# Tuning a minibinder against a putative addiction module antidote protein

The binder covers a mostly helical surface on a putative addiction module antidote protein from Pseudomonadota, where small and aliphatic side chains lie among charged and polar ones. All structures and binding outcomes here come from computation, not measurement.

Target: MSQIQDFPVRAESAEARTLNDILDRTQDDAAQIILALGALAKNYGMSRLARETGLSRESLYKSLSGTRSPEFATILKILSALDLDLVVRDKPISAR

Starting binder, 71 residues: PTEESRAKLEELYDLLKNPNPADIKAAKKLLKEIKKDPGFSKEETKFLSKFLTGFIEFIEDLQELEKKANQ

Modelled complex:
């Protein structure tokens, strides 16, 4: 029987699972990722997110509309406020 | 997942490819269909429903902001 890696398995939040599923399926479409963040931001609370990121509500809506190209630093601020880390991993072998 | 459940996931991802406010009807329909589909686990239904609810409300907010800007 093959061995699974011994790294601890962390329970994923619904937010992280959703973003990771989208990233697994996208073909480098930033608008899809940005709109997914918009959905998560709305569930989190746009006013709360604005306070925690230091961005205005207007800036959040513009940045997450899918019709803009926000700075990557802005995306990192939003992820951090949602208590999410950005990590890099290899593509799954089954996707070949 | 069943073939029917997989098709609903593909529809969800297609909604994100076209960030058009006209997709709200499709998203609301998909939300209802996911809640009824026994091919999703209780946990899958929970997170998909939460995500789609946020998506619908975010797009509605964008539509409302544009509507007010046009008055």
């Amino acid at each position: 029987m093959s061995q699974i890696q011994d790294f601890p398995v962390r329970a994923e939040s619904a937010e992280a699972r959703t973003l990771n599923d989208i990233l697994d399926r996208t073909q480098d479409d930033a608008a899809q990722i940005i709109l997914a963040l918009g959905a998560l931001a709305k569930n989190y609370g746009m006013s709360r997110l604005a306070r925690e990121t230091g961005l205005s509500r207007e800036s959040l809506y513009k940045s997450l509309s899918g019709t803009r190209s926000p700075e990557f630093a802005t995306i990192l601020k939003i992820l951090s406020a949602l208590d999410l880390d950005l990590v890099v991993r290899d593509k799954p072998i089954s996707a070949r | 997942p069943t073939e029917e459940s997989r098709a609903k996931l593909e529809e969800l991802y297609d909604l994100l490819k076209n960030p058009n406010p006209a997709d709200i009807k499709a998203a609301k329909k998909l939300l209802k269909e996911i809640k009824k589909d026994p091919g999703f686990s209780k946990e899958e239904t929970k997170f998909l429903s939460k995500f789609l609810t946020g998506f619908i409300e975010f797009i509605e907010d964008l539509q409302e902001l544009e509507k007010k800007a046009n008055q």

The binder's first helix lies against target I22, R25 and Q32. Its third runs from target A14 past A39 and K42 to Y61. Each round modifies the incumbent, the best design so far.

## Round 1: K17A

Binder K17, in the first helix, rests against target Q32. K17A is predicted to bind more tightly than the starting design and becomes the incumbent.

Alanine still touches Q32, so the long charged chain appears dispensable. Binder K50 loses its salt bridge to target E15, and the contacts do not explain the gain.

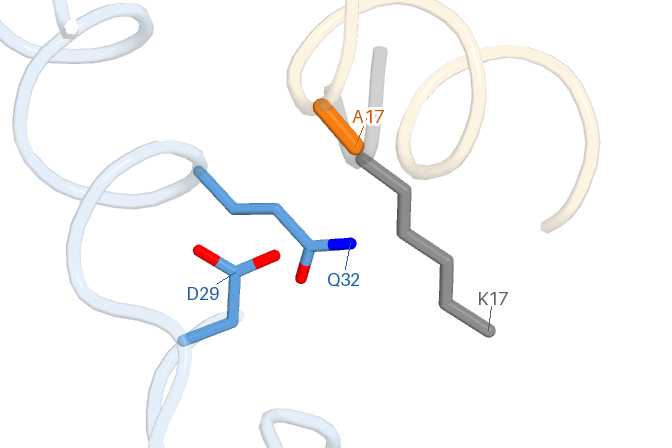
K17A beside target D29 and Q32, with the old side chain gray, the new one orange and target residues blue. These views use one predicted model apiece and draw its polar contacts as dashes; a bond that most other predictions lack is treated as absent in the text.

## Round 2: Y13E/K50R

Binder Y13 packs against target I22 and R25, while K50, in the third helix, meets target N43. Under Y13E/K50R, the predicted interaction is disfavoured, and the incumbent stays.

R50 adds a hydrogen bond to N43, but E13 leaves I22 for R25 and T26. Losing aromatic cover over I22 may be the cost, though the changes cannot be separated.

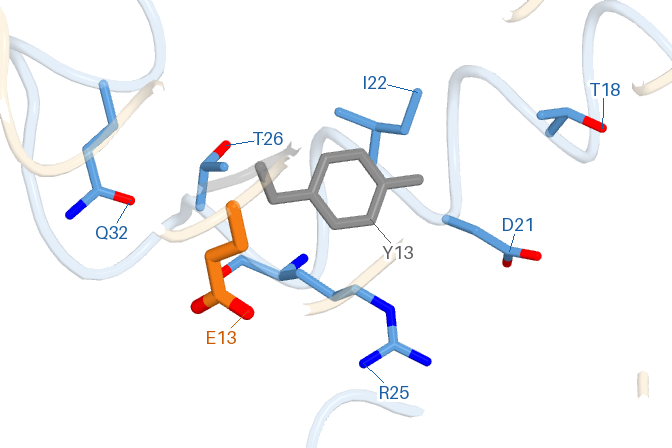
Y13E with target I22, R25 and T26.

## Round 3: F51L/I59V

In the third helix, binder F51 sits among target T18, A36, A39 and L40, while I59 only grazes target L35. Predicted recognition by F51L/I59V is far poorer than the incumbent's.

L51 retains only L40, and V59 makes no lasting contact. Leucine probably underfills the ring's site, although I59V may contribute.

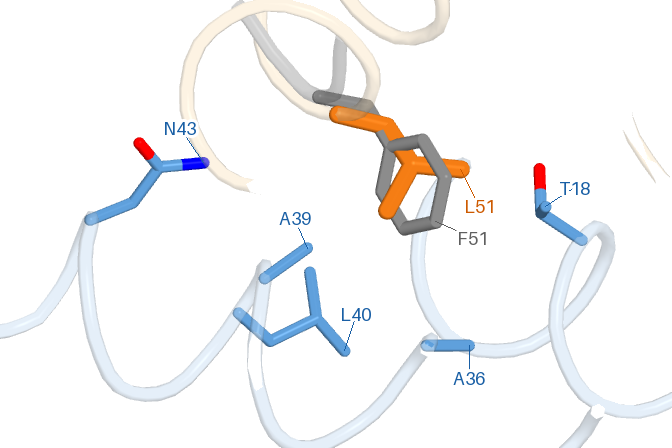
F51L with target T18, A36, A39 and L40.

## Round 4: F47R

Binder F47, also in the third helix, lies against target A14, E15 and T18. The prediction flags F47R as tighter than the incumbent, and it is carried forward.

R47 packs against A14 and R17, hydrogen-bonds to T18 and forms a salt bridge with target D21. Binder K50 also regains its bridge to E15. These polar pairings apparently outweigh the nearby positive charge of R17.

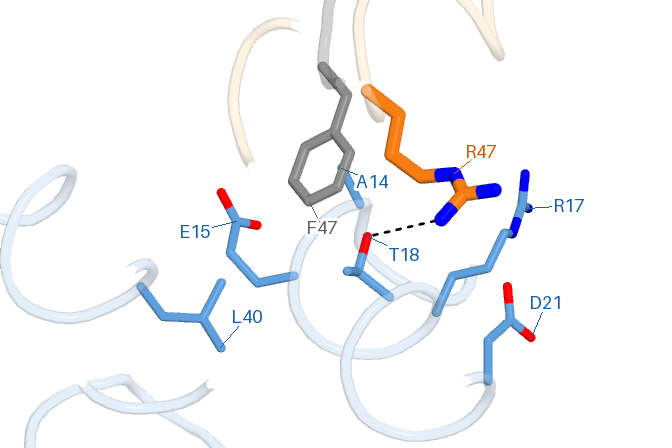
F47R with target A14, R17, T18 and D21.

## Round 5: F51V/F58Y

Binder F51 occupies its site around target A39, and F58, two turns along, contacts target G38, K42, Y61 and L64. With F51V/F58Y, the modelled interaction is strongly disfavoured.

Y58 keeps those neighbours and hydrogen-bonds to the L64 backbone, but V51 reaches only T18, and binder R47 loses target D21. The shrunken side chain at 51 is the likelier culprit.

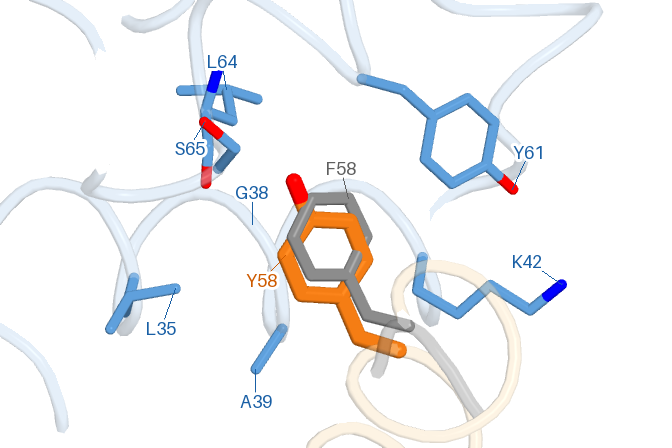
F58Y with target G38, K42, Y61 and L64.

## Round 6: Y13R/L16R

Binder Y13 touches target I22, R25 and Q32, and nearby L16 touches I22, Q32 and L35. Recognition is predicted to be much poorer with Y13R/L16R.

R16 gains a salt bridge to target D29, and R13 hydrogen-bonds to the R25 backbone, but both leave I22. The new polar contacts seem a poor exchange for hydrophobic packing.

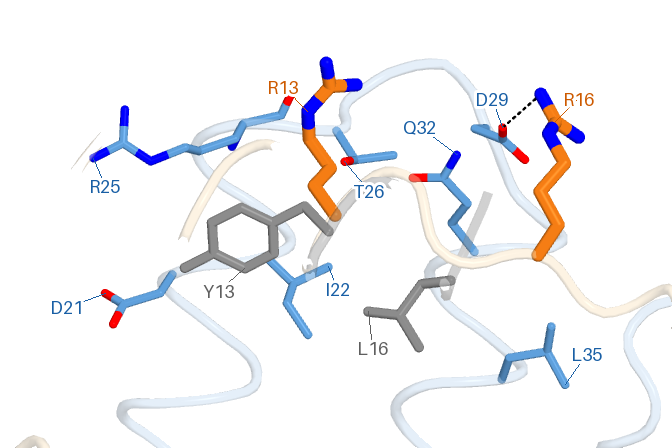
L16R and Y13R with target I22, R25, D29 and Q32.

## Round 7: D14T/P19Q

Binder D14, in the first helix, has no persistent target contact, and P19, in the following loop, touches target L35. D14T/P19Q comes out tighter in the prediction and becomes the incumbent.

T14 likewise makes no lasting contact, while Q19 hydrogen-bonds to the backbone of target S65. Binder F55 now packs against target L35 and A39 as L16 loses its contacts. The new bond or the repacking could be responsible, and neither change is tested alone.

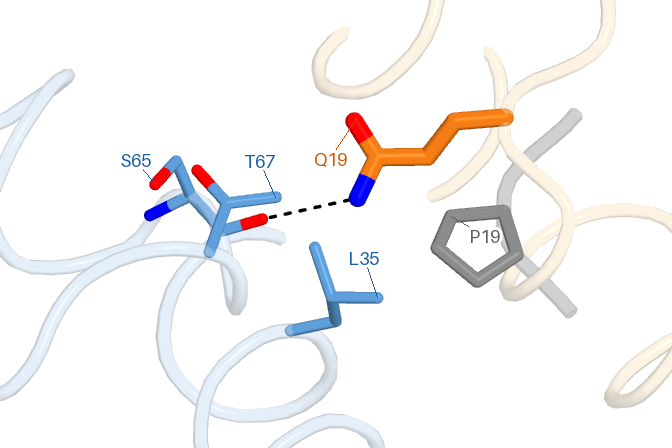
P19Q with target L35, S65 and T67.

## Round 8: F51G

Binder F51 now contacts target T18, I22, A36, A39 and L40. Under F51G, the computed interaction is heavily disfavoured.

Glycine merely brushes target A39 and N43. This single change isolates the importance of F51, probably because its ring fills a hydrophobic hollow, though glycine may also weaken the helix.

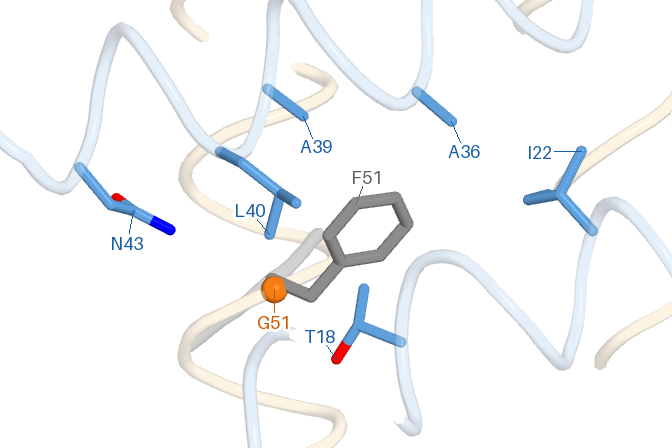
F51G with target T18, I22, A36, A39 and L40.

## Round 9: R47L/F51W

Binder R47 has polar partners in target T18 and D21, and F51 fills the adjacent hollow. Predicted recognition by R47L/F51W falls far below the incumbent's.

L47 keeps only target A14, while W51 touches the same residues as phenylalanine. Lost polar bonds, a crowded indole or both could account for this.

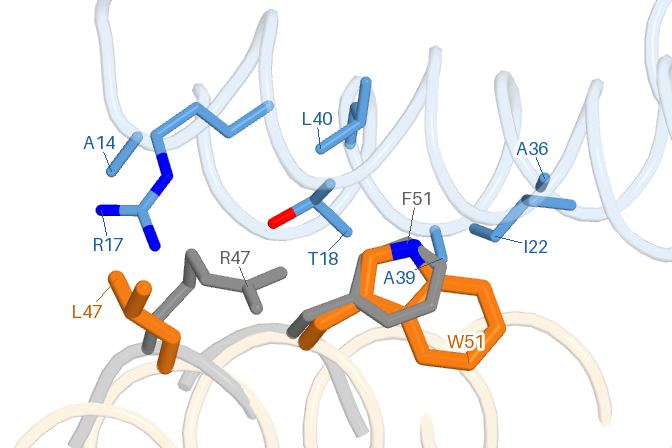
F51W and R47L with target A14, T18, I22, A39 and L40.

## Round 10: E57K

Binder E57, in the third helix, lies against target K42. E57K is predicted to be about as tight as the incumbent, which stays.

K57 also packs against K42. Tolerance of the charge reversal suggests that this contact owes little to electrostatics.

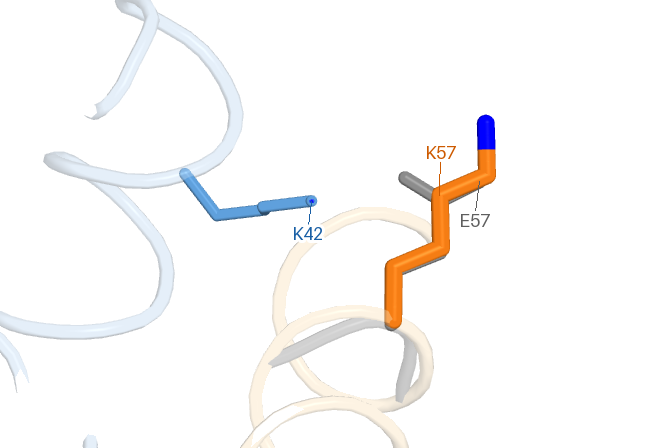
E57K beside target K42.

## Round 11: Y13R/F55L

Binder Y13 rests on target I22, and F55 on target L35 and A39. Under Y13R/F55L, the predicted interaction is much weaker.

L55 keeps both partners, whereas R13 moves to target R25, and binder R6 also approaches that arginine. Lost packing and like-charge repulsion are plausible causes, but the smaller leucine may matter too.

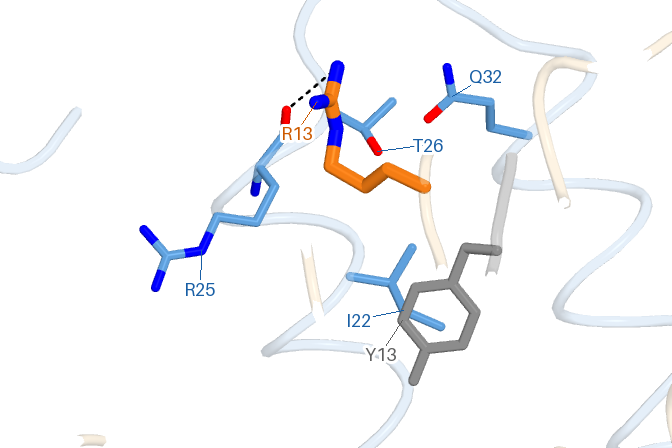
Y13R with target I22 and R25, the old binder laid onto the new pose.

## Round 12: G54Y

Binder G54, in the third helix, makes only glancing contact with target A39, K42 and N43. Modelled recognition by G54Y roughly equals the incumbent's, so glycine stays.

Tyrosine packs against K42 and N43, while binder K50 loses its backbone hydrogen bond with N43. There seems to be room for a ring, but no net reward.

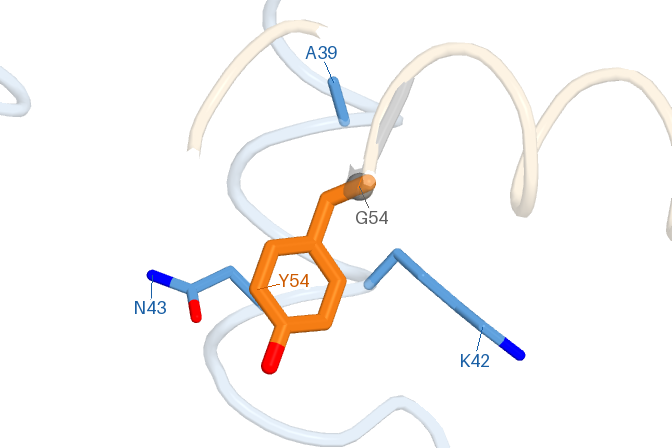
G54Y with target A39, K42 and N43.

## Round 13: K50N

Binder K50 forms a salt bridge with target E15 and a backbone hydrogen bond with N43. The prediction barely distinguishes K50N from the incumbent, which remains.

N50 keeps the hydrogen bond and loses the bridge. As round 1 suggested, the pairing with E15 looks expendable.

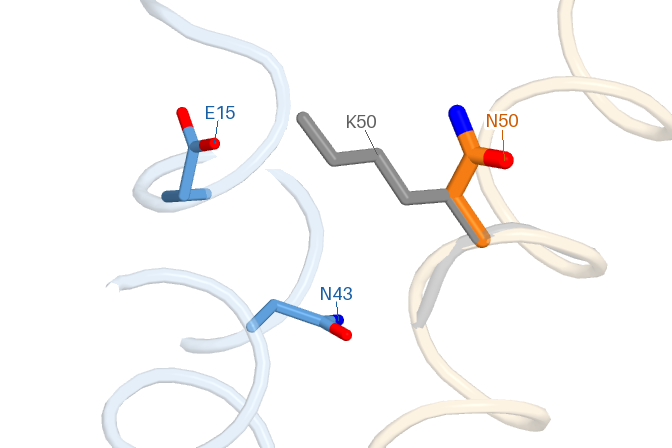
K50N with target E15 and N43.

## Round 14: E10Y/E57D

Binder E10, in the first helix, forms a salt bridge with target R25, and E57 touches target K42. Under E10Y/E57D, the predicted interaction is essentially unaffected, and neither change is kept.

Y10 packs against R25 without the bridge, and D57 still meets K42. Both positions appear permissive, unless the effects cancel.

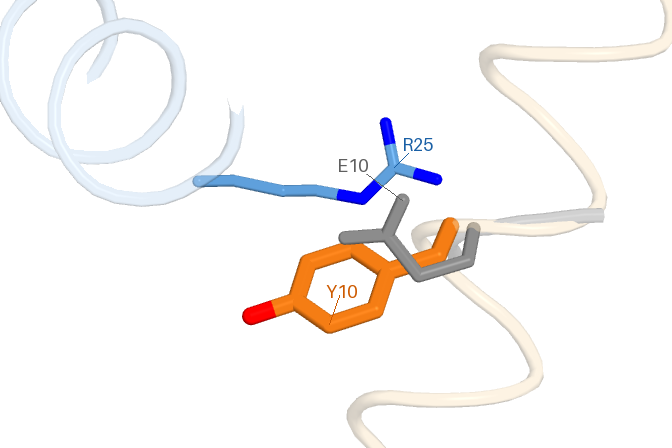
E10Y beside target R25.

## Round 15: Y13R/Q19E

Binder Y13 covers target I22, and Q19 hydrogen-bonds to the target S65 backbone. With Y13R/Q19E, predicted recognition is far poorer.

R13 keeps I22 this time and adds backbone hydrogen bonds, but E19 loses S65, and binder F55 leaves target L35 and A39. Glutamate lacks glutamine's side-chain donor, which may matter. Still, every variant replacing Y13 fares worse, with or without I22 contact, although always alongside another change.

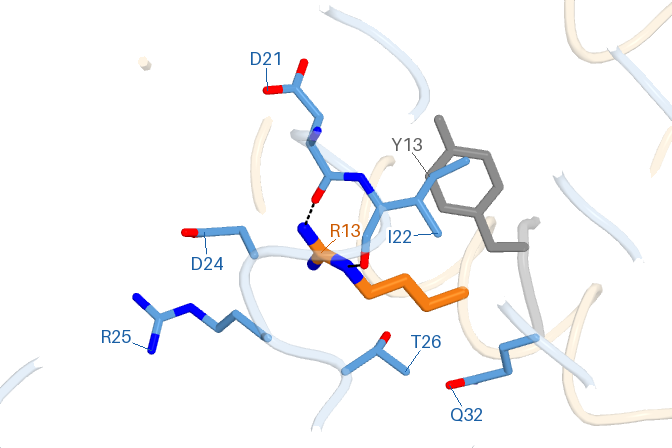
Y13R with target D21, I22, R25 and Q32, the old binder laid onto the new pose.

## Round 16: F51M/F58Y

Binder F51 fills its hollow, while F58 contacts target L35, G38, K42, M46, Y61 and L64. F51M/F58Y is predicted to bind far more loosely than the incumbent.

M51 reaches only target T18. Y58 again hydrogen-bonds to the L64 backbone but loses L35 and M46. A flexible chain probably cannot replace the ring at 51, and tyrosine's own effect remains unresolved.

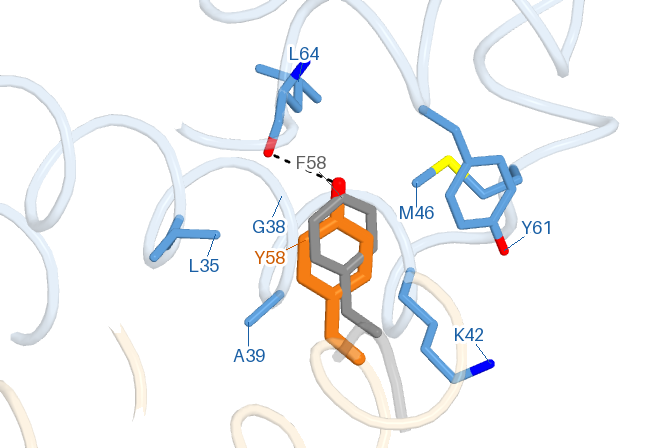
F58Y with target L35, M46, Y61 and L64.

## Round 17: F58G

Binder F58 spans the target patch between L35, K42 and Y61. Under F58G, the computed interaction is severely disfavoured.

The binder can no longer be placed reliably, so there are no new contacts to interpret. The ring is probably an anchor, and glycine may also destabilize the helix.

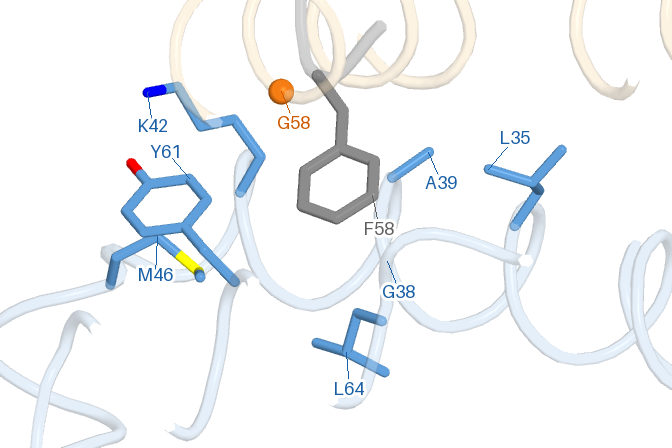
F58G with target L35, G38, K42, M46, Y61 and L64.

## The resulting design

The best design is the round 7 incumbent, D14T/K17A/P19Q/F47R. It is predicted to bind far better than the start, with a confidently modelled interface.

Final binder: PTEESRAKLEELYTLLANQNPADIKAAKKLLKEIKKDPGFSKEETKRLSKFLTGFIEFIEDLQELEKKANQ

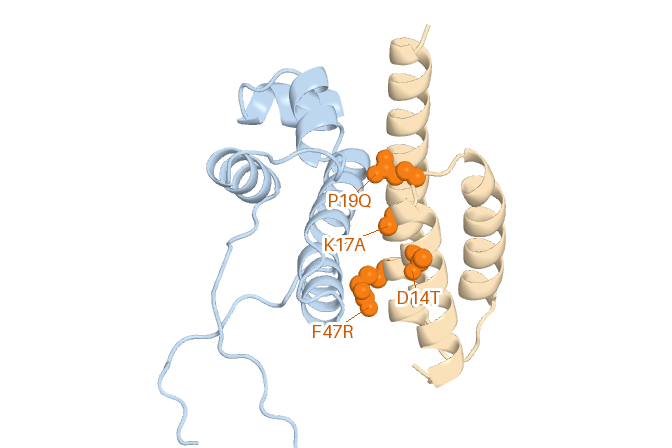
The final complex, with the target pale blue, the binder pale orange and side chains that differ from the start as orange spheres.

## What this target wants

The predictions favor two phenylalanines on the binder's third helix: F51 against target T18, I22, A36, A39 and L40, and F58 between target L35, K42 and Y61. Binder F55 packs between them. Binder D61, L62 and L65 also meet target Y61, with D61 bridging to K42, but these go untested.

Around that core, the predictions favor arginine at binder 47, reaching target T18 and D21, and alanine over lysine at 17. On evidence from paired changes only, they also favor tyrosine at 13 over target I22 and glutamine at 19, accompanied by T14, near the target S65 backbone. Binder positions 10, 50, 54 and 57 tolerate some variation without predicted gain.

Avoid stripping either central phenylalanine, and be wary of any substitute at 51 or of charge at 13 and 16. In these models, extra hydrogen bonds and salt bridges do not make up for lost hydrophobic packing.